# Covering a long helical surface: a minibinder for SYCE3

Synaptonemal complex central element protein 3 (SYCE3) posed a problem of extended recognition. Its site ran along helices, where methionines, leucines and aromatic rings lay among charged side chains. A binder had to shield that greasy surface from water while accommodating the charges beside it.

Target sequence: MADSDPGERNYDNMLKMLSDLNKDLEKLLEVMEKISVQATWMAYDMVVMRTNPTLAESMHRLEDAFLNCKEEMEKNWQELLTETKHKQ

The starting design was a 75-residue minibinder with two helices.

Starting sequence: SSSESEEEEEEKLLKLKSLGKQLQENVFDVFEVLFDVFFADEDESDEEILEKVESSIENLKEKFKKTLEEIKKVL

Modelled complex:
């Protein structure tokens, strides 16, 4: 029963995984294009919102939360990259 | 040899992780543009602010696309 050769099946699985990955990468570009359009619309809203003095404190708190999230993710990436880079 | 192949796969993984980090940073950069708009200097006109936004977002789109192409090269 040669149709079930494990090497051939592994090769076919690898080809499917690469195809799925390329499809996912193309989808990521589409998502980024959608995010870019949405960010442009939000920028128009921000131009209007910045004239409202009651929003300033809330926006500072949001920015602080955003920067904390970004900093945490940057720390996680540095740990991951350092672990991989100095694997010995 | 198996040692050389293992080393090549580890270098590829490190490259992919670094490129993934760049993609995530690019997304955060898009959101930072929005905070820059809200907190822009009072001396900047709405038109000046929006021109900068459009330029920044276009640059971020191109950067994202370039990083995706780098990922495809590694694969």
């Amino acid at each position: 029963m040669a149709d079930s050769d494990p090497g051939e099946r592994n090769y076919d699985n690898m080809l499917k995984m690469l195809s799925d990955l390329n499809k996912d990468l193309e989808k990521l570009l589409e998502v980024m294009e959608k995010i870019s359009v949405q960010a442009t619309w939000m920028a128009y809203d921000m131009v209007v919102m910045r004239t409202n003095p009651t929003l300033a404190e809330s926006m500072h708190r949001l920015e602080d939360a955003f920067l904390n999230c970004k900093e945490e993710m940057e720390k996680n990436w540095q740990e991951l990259l350092t672990e991989t880079k100095h694997k010995q | 040899s198996s040692s050389e192949s293992e080393e090549e796969e580890e270098e590829k993984l490190l490259k992919l992780k670094s490129l993934g980090k760049q993609l995530q940073e690019n997304v955060f950069d898009v959101f930072e543009v929005l905070f820059d708009v809200f907190f822009a200097d009072e001396d900047e006109s709405d038109e000046e602010i929006l021109e900068k936004v459009e330029s920044s977002i276009e640059n971020l789109k191109e950067k994202f696309k370039k990083t995706l192409e780098e990922i495809k090269k590694v694969l």

All structures and binding outcomes here were predicted by computer, and none was measured. Each candidate was made from, and compared with, the best design so far, called the parent. Substitutions always refer to the binder.

## 1. p.Phe39Leu/p.Leu50Ala

Predicted affinity decreased sharply with p.Phe39Leu/p.Leu50Ala. In the parent, binder Phe39 lay against target Met59, His60 and Glu63, while binder Leu50 covered target Ala43, Tyr44 and Val47. The candidate could not be placed reliably. Both side chains shrank, suggesting lost hydrophobic burial, but their effects could not be separated.

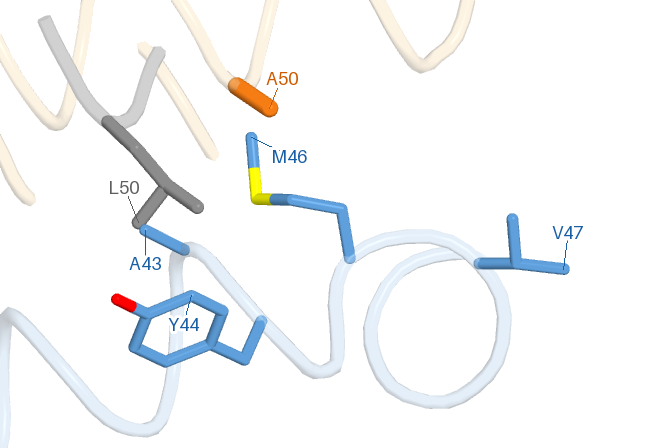
The p.Leu50Ala site, with the old side chain gray, the new one orange, and target Ala43, Tyr44, Met46 and Val47 blue. These views use one predicted model apiece and draw its polar contacts as dashes; only those that persist from model to model count as bonds in the text.

## 2. p.Phe38Arg/p.Val53Trp

The pair p.Phe38Arg/p.Val53Trp was predicted to impair binding severely. Binder Phe38 had nestled among target Met46, Met49, Arg50, Leu55, Ala56 and Met59, and binder Val53 had met target Ala43. No dependable complex emerged. Arginine plausibly brought charge into a largely nonpolar patch, while tryptophan may have crowded its neighbours.

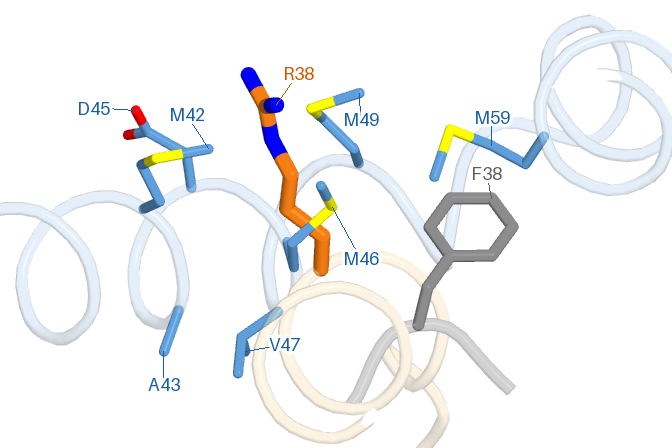
The p.Phe38Arg substitution overlaid on the parent's pose, near target Met42, Met46, Met49 and Met59.

## 3. p.Phe35Asn/p.Phe64Val

With p.Phe35Asn/p.Phe64Val, predicted affinity decreased greatly. Binder Phe35 had contacted target Met59, Leu62, Glu63 and Phe66; binder Phe64 had rested on target Leu28, Leu29 and Met32. The new binding geometry was uncertain, but removing a ring from each helix probably left both patches poorly covered.

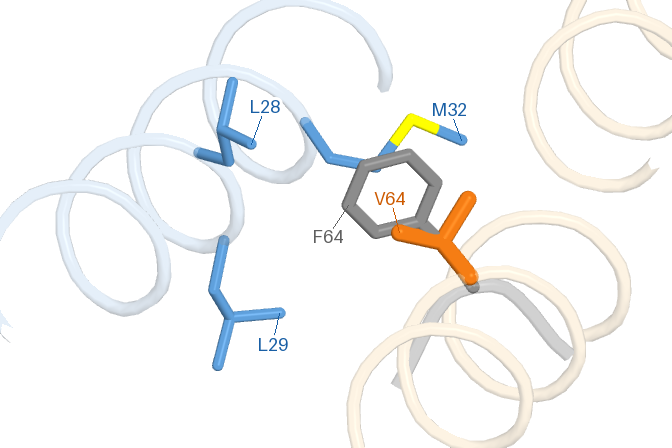
The p.Phe64Val substitution on the parent's pose, beside target Leu28, Leu29 and Met32.

## 4. p.Lys17Leu

The substitution p.Lys17Leu was predicted to improve binding. On the binder's first helix, Lys17 had touched target Leu80 and hydrogen-bonded to target Thr84. Leucine instead fitted against target Trp77, Leu80, Leu81 and Thr84. Broader nonpolar packing apparently outweighed losing that bond and another between binder Gln24 and target Trp77. This candidate became the parent.

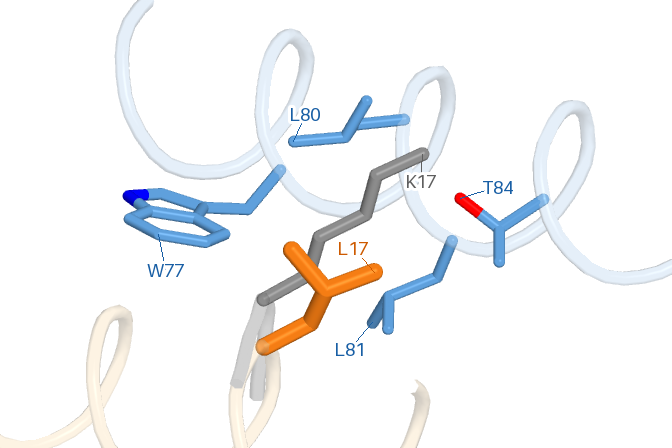
The p.Lys17Leu site with target Trp77, Leu80, Leu81 and Thr84.

## 5. p.Lys61Glu/p.Ile71Ala

A large decrease in predicted affinity followed p.Lys61Glu/p.Ile71Ala. Binder Lys61 had formed a salt bridge with target Glu33; glutamate forfeited it and hydrogen-bonded to target Ser36. Alanine scarcely reached target Leu25, which isoleucine had covered. The binder also shifted, separating its Lys21 from target Glu74. Charge reversal and lost packing may both have contributed.

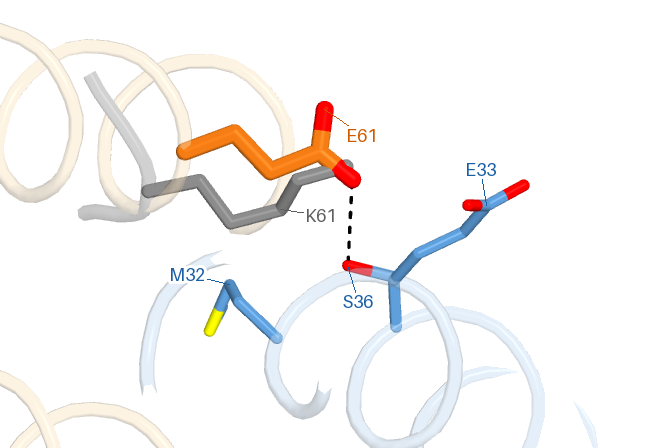
The p.Lys61Glu site with target Met32, Glu33 and Ser36.

## 6. p.Lys21Asn/p.Phe38Trp

Predicted affinity decreased with p.Lys21Asn/p.Phe38Trp. Asparagine stayed against target Trp77 but lacked lysine's salt bridge to target Glu74. Tryptophan kept phenylalanine's partners except target Ala56, and neighbouring binder Phe39 lost target Met59. The larger ring may have fitted awkwardly, and new contacts elsewhere did not compensate.

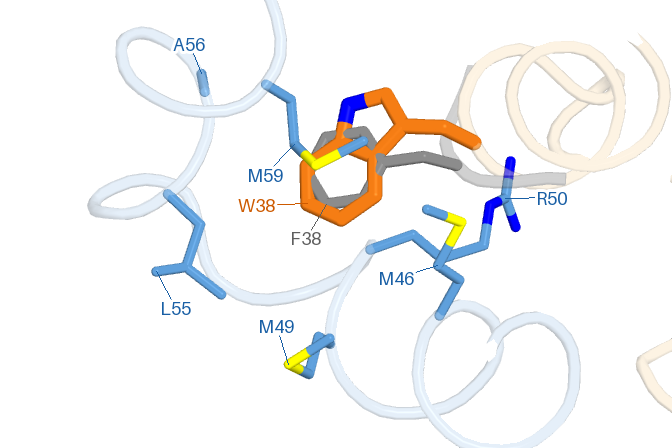
The p.Phe38Trp site with target Met46, Arg50, Leu55, Ala56 and Met59.

## 7. p.Phe31Glu/p.Phe64Tyr

Together, p.Phe31Glu/p.Phe64Tyr were predicted to impair binding greatly. Binder Phe31 had spanned target Ile35 and Phe66, and binder Phe64 had faced target Leu28, Leu29 and Met32. No trustworthy arrangement was obtained. Burying a carboxylate or hydroxyl without a polar partner is costly, so either could have been responsible.

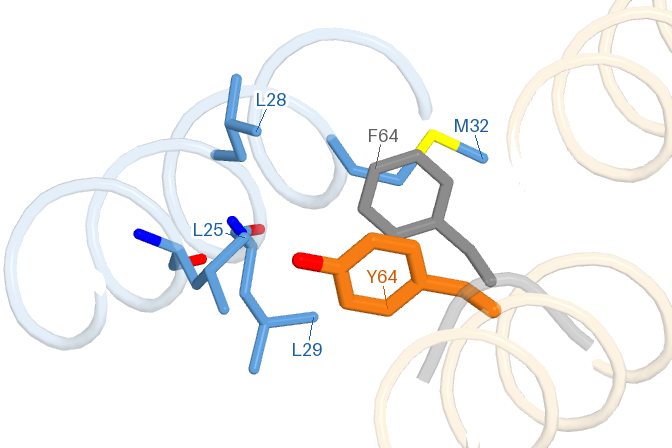
The p.Phe64Tyr substitution on the parent's pose, near target Leu25, Leu28, Leu29 and Met32.

## 8. p.Glu32Trp/p.Phe35His

For p.Glu32Trp/p.Phe35His, predicted affinity decreased steeply. Binder Glu32 had leaned on target Phe66 and paired with target Lys70, an ionic link unavailable to tryptophan. Histidine offered a more polar ring where binder Phe35 had met target Met59 and Leu62. Either might have mattered, though the candidate's placement remained unresolved.

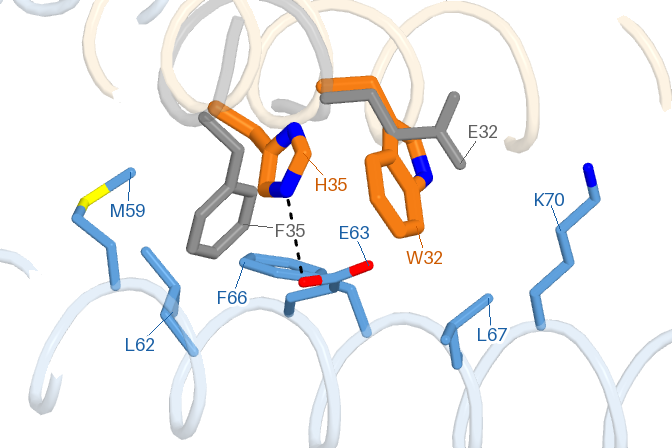
The p.Glu32Trp/p.Phe35His sites with target Met59, Leu62, Phe66 and Lys70.

## 9. p.Gly20Val/p.Gln24Trp

Predicted affinity was essentially unchanged by p.Gly20Val/p.Gln24Trp. Valine settled against target Trp77, which glycine had only grazed, and tryptophan retained glutamine's partners, target Met73 and Trp77. This region seemed to accept extra bulk without rewarding it, and the parent was kept.

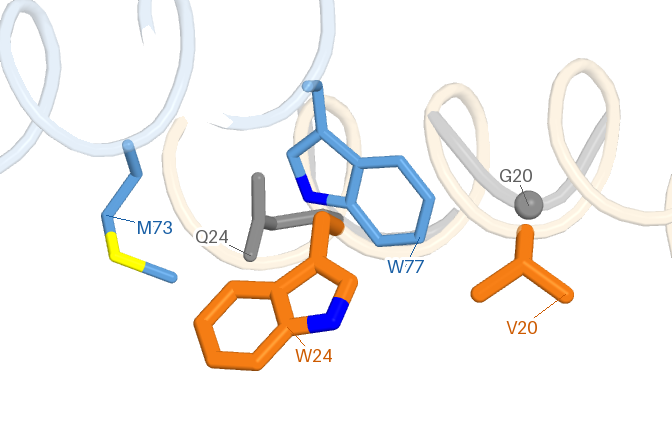
The p.Gly20Val/p.Gln24Trp sites with target Met73 and Trp77.

## 10. p.Glu10Asn/p.Asn26Ile

Predicted affinity increased with p.Glu10Asn/p.Asn26Ile. Binder Glu10 had contacted target Gln88, whereas asparagine only brushed target Thr84 and Lys87. Binder position 26 remained marginally in touch with target Met32. These contacts did not explain the gain, although isoleucine generally suits a helix better than asparagine does. Both substitutions were carried forward.

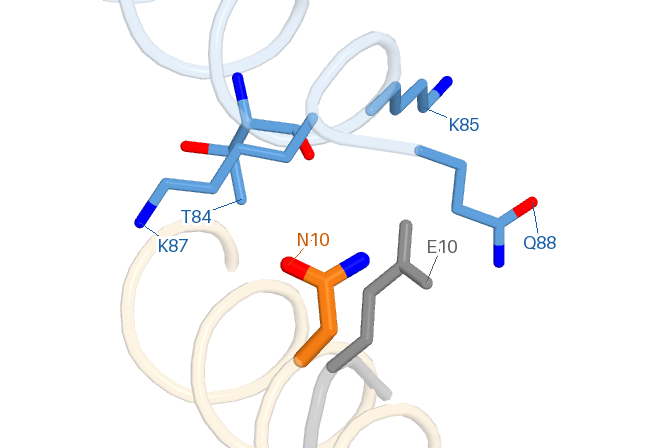
The p.Glu10Asn site with target Thr84, Lys85, Lys87 and Gln88.

## 11. p.Phe35His/p.Phe38Glu

The combination p.Phe35His/p.Phe38Glu was predicted to impair binding severely. One helical turn apart, the binder's phenylalanines had shared target Met59 and covered a surface from target Met46 to Phe66. The candidate had no convincing bound position, consistent with polar groups being unwelcome on this methionine-rich stretch.

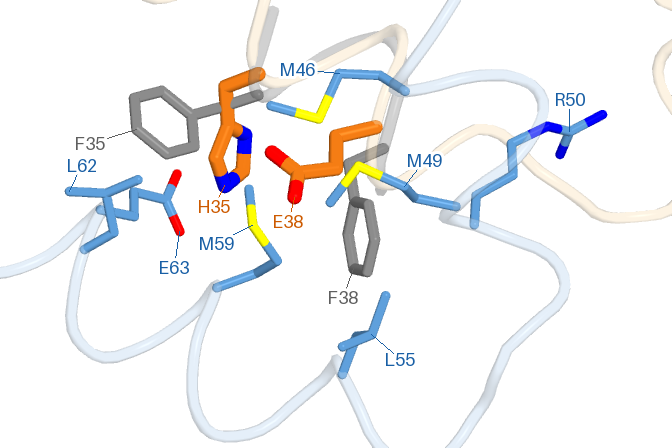
The p.Phe35His/p.Phe38Glu pair on the parent's pose, near target Met46, Arg50, Met59 and Leu62.

## 12. p.Gln24Leu/p.Ile26Phe

The pair p.Gln24Leu/p.Ile26Phe left predicted affinity about level. Leucine remained against target Met73 and Trp77 but lacked glutamine's hydrogen bond to the latter. Phenylalanine engaged target Met32 and Ile35, while binder Phe31 lost that isoleucine. Gains and losses may have cancelled, and neither substitution was kept.

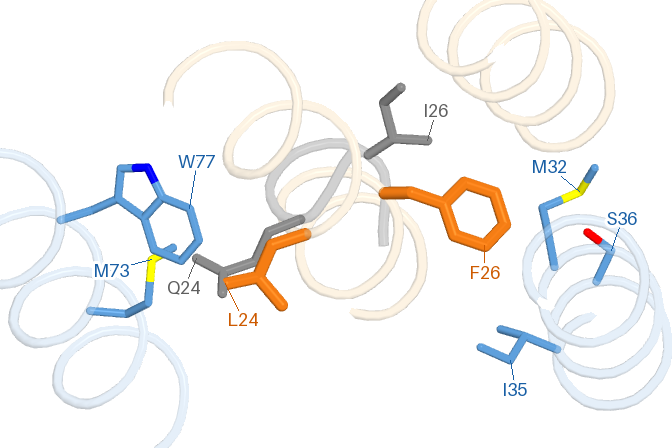
The p.Gln24Leu/p.Ile26Phe sites with target Met32, Ile35, Met73 and Trp77.

## 13. p.Ala40Tyr/p.Ile57Thr

With p.Ala40Tyr/p.Ile57Thr, predicted affinity decreased. Binder loop position 40 only skimmed target Arg50, before and after. On the second helix, binder Ile57 had covered target Ser36, Ala39 and Thr40, whereas threonine hardly reached the alanine. That lost packing seemed the likelier cause, since small target residues require a partner with reach.

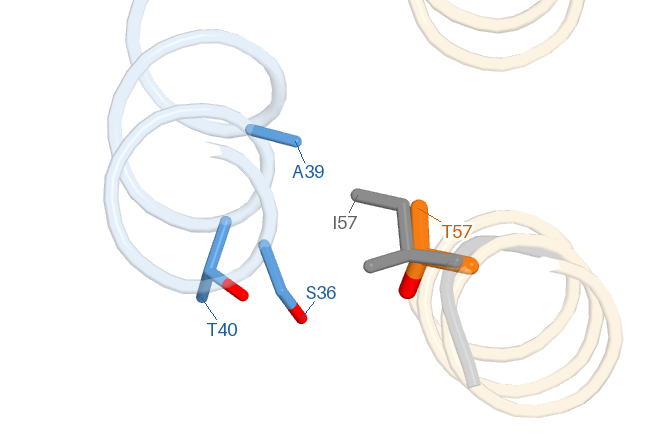
The p.Ile57Thr site with target Ser36, Ala39 and Thr40.

## 14. p.Leu23Gly/p.Glu32Tyr

Introducing p.Leu23Gly/p.Glu32Tyr was predicted to impair binding. Glycine gave up leucine's glancing contact with target Leu28 and may have loosened the binder's helix. Tyrosine hydrogen-bonded to target Glu63 and lay against target Phe66 and Leu67, but sacrificed the salt bridge to target Lys70. The added packing apparently could not offset the combined cost.

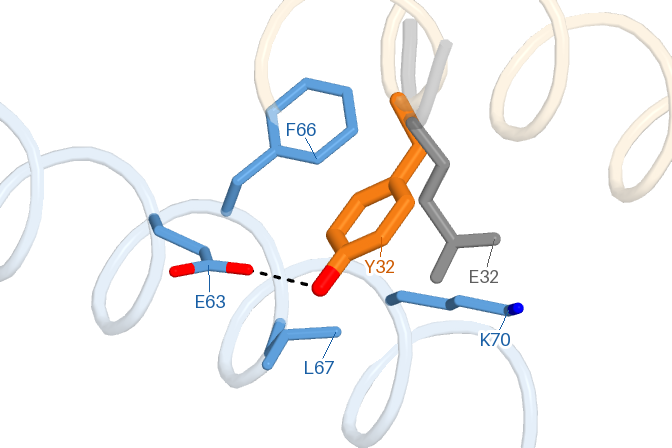
The p.Glu32Tyr site with target Glu63, Phe66, Leu67 and Lys70.

## 15. p.Phe31Val/p.Val53Ala

An increase in predicted affinity followed p.Phe31Val/p.Val53Ala. Binder Val31 kept target Phe66 but lost target Ile35, and binder Ala53 drew back from target Ala43. Some packing disappeared elsewhere, while binder Phe38 gained a backbone hydrogen bond to target Arg50. Smaller side chains perhaps let the helices settle better, though the contacts gave no clear explanation. This candidate became the parent.

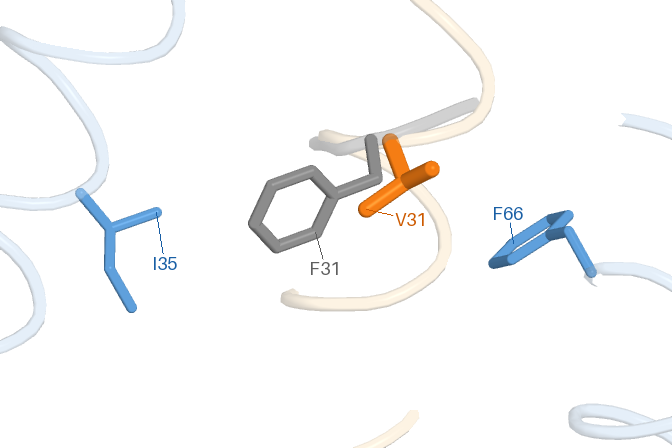
The p.Phe31Val site with target Ile35 and Phe66.

## 16. p.Lys21Gln

Predicted affinity held steady with p.Lys21Gln. Glutamine preserved packing against target Trp77 without the salt bridge to target Glu74. That bridge therefore seemed dispensable, hinting that the tryptophan had mattered more in candidate 6. The parent was retained.

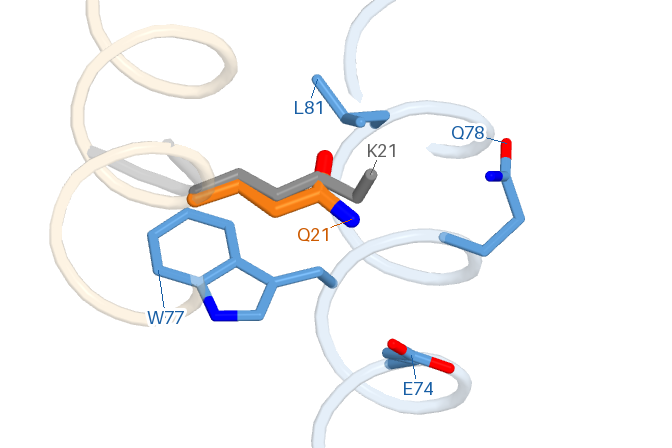
The p.Lys21Gln site with target Glu74, Trp77, Gln78 and Leu81.

## 17. p.Glu4Ser/p.Ala40Ser

Little changed in predicted affinity with p.Glu4Ser/p.Ala40Ser. Binder position 4 had no persistent target partner in either form. Serine in the binder's loop lost alanine's backbone hydrogen bond to target Arg50, apparently at little cost. Neither substitution was adopted.

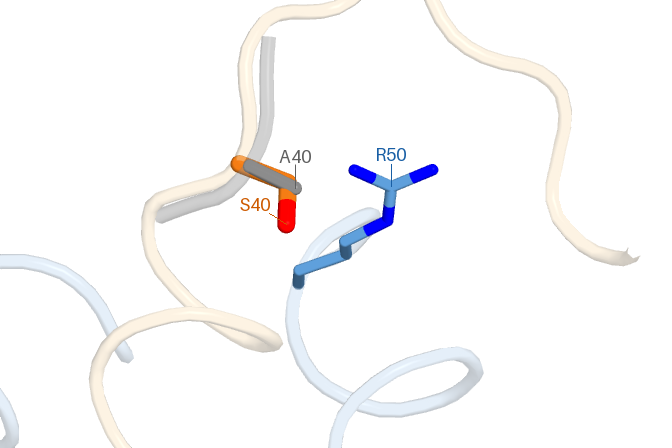
The p.Ala40Ser site with target Arg50.

## 18. p.Leu34Ile

The substitution p.Leu34Ile made no appreciable difference to predicted affinity. Both isomers contacted target Ala39, Met42, Ala43 and Met46, suggesting that branching mattered little at this size. The parent kept leucine.

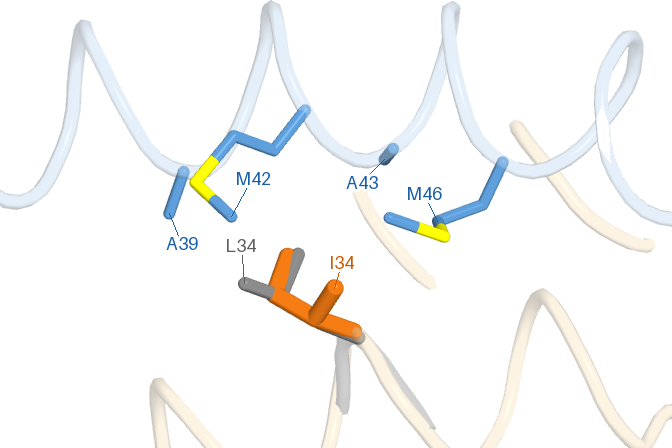
The p.Leu34Ile site with target Ala39, Met42, Ala43 and Met46.

## 19. p.Leu17Lys/p.Leu34Phe

Predicted affinity decreased sharply with p.Leu17Lys/p.Leu34Phe. Lysine regained its hydrogen bond to target Thr84 but surrendered target Trp77 and Leu81, reversing candidate 4. Phenylalanine kept target Ala39 and Met42 while losing target Ala43 and Met46, so a poorly fitting ring may have added to the cost.

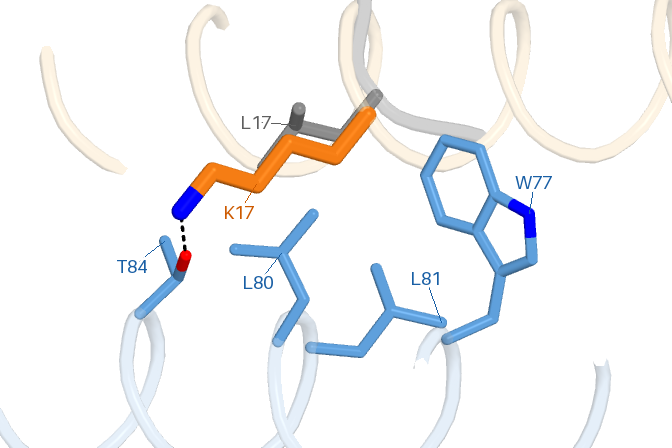
The p.Leu17Lys site with target Trp77, Leu80, Leu81 and Thr84.

## What the predictions favored

Candidate 15 was best overall, with predicted affinity far above the start. It carried p.Glu10Asn/p.Lys17Leu/p.Asn26Ile/p.Phe31Val/p.Val53Ala.

Final sequence: SSSESEEEENEKLLKLLSLGKQLQEIVFDVVEVLFDVFFADEDESDEEILEKAESSIENLKEKFKKTLEEIKKVL

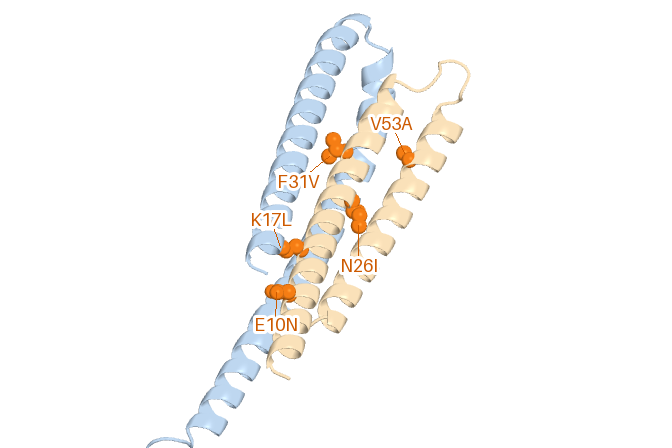
The final complex, with the target pale blue, the binder pale orange and side chains differing from the start as orange spheres.

The predictions favored a long nonpolar face across both binder helices. The clearest evidence was for leucine over lysine at binder position 17, beside target Trp77 and Leu81. Centrally, binder Phe28, Phe35, Phe38 and Phe39 supplied aromatic packing, with leucine or isoleucine suiting position 34. Binder Leu50, Ile57, Phe64 and Ile71 continued the face along the second helix. Binder Glu32 and Lys61 complemented target Lys70 and Glu33, whereas the charge at binder position 21 appeared optional.

Most evidence came from paired substitutions, leaving individual contributions uncertain. The predictions disfavored candidates that made the central rings polar, shortened the second helix's large hydrophobic residues, or removed the complementary charges at binder positions 32 and 61. They also favored fit over bulk: smaller nonpolar residues together suited binder positions 31 and 53, while candidates with larger side chains at 34 or 38 fared worse.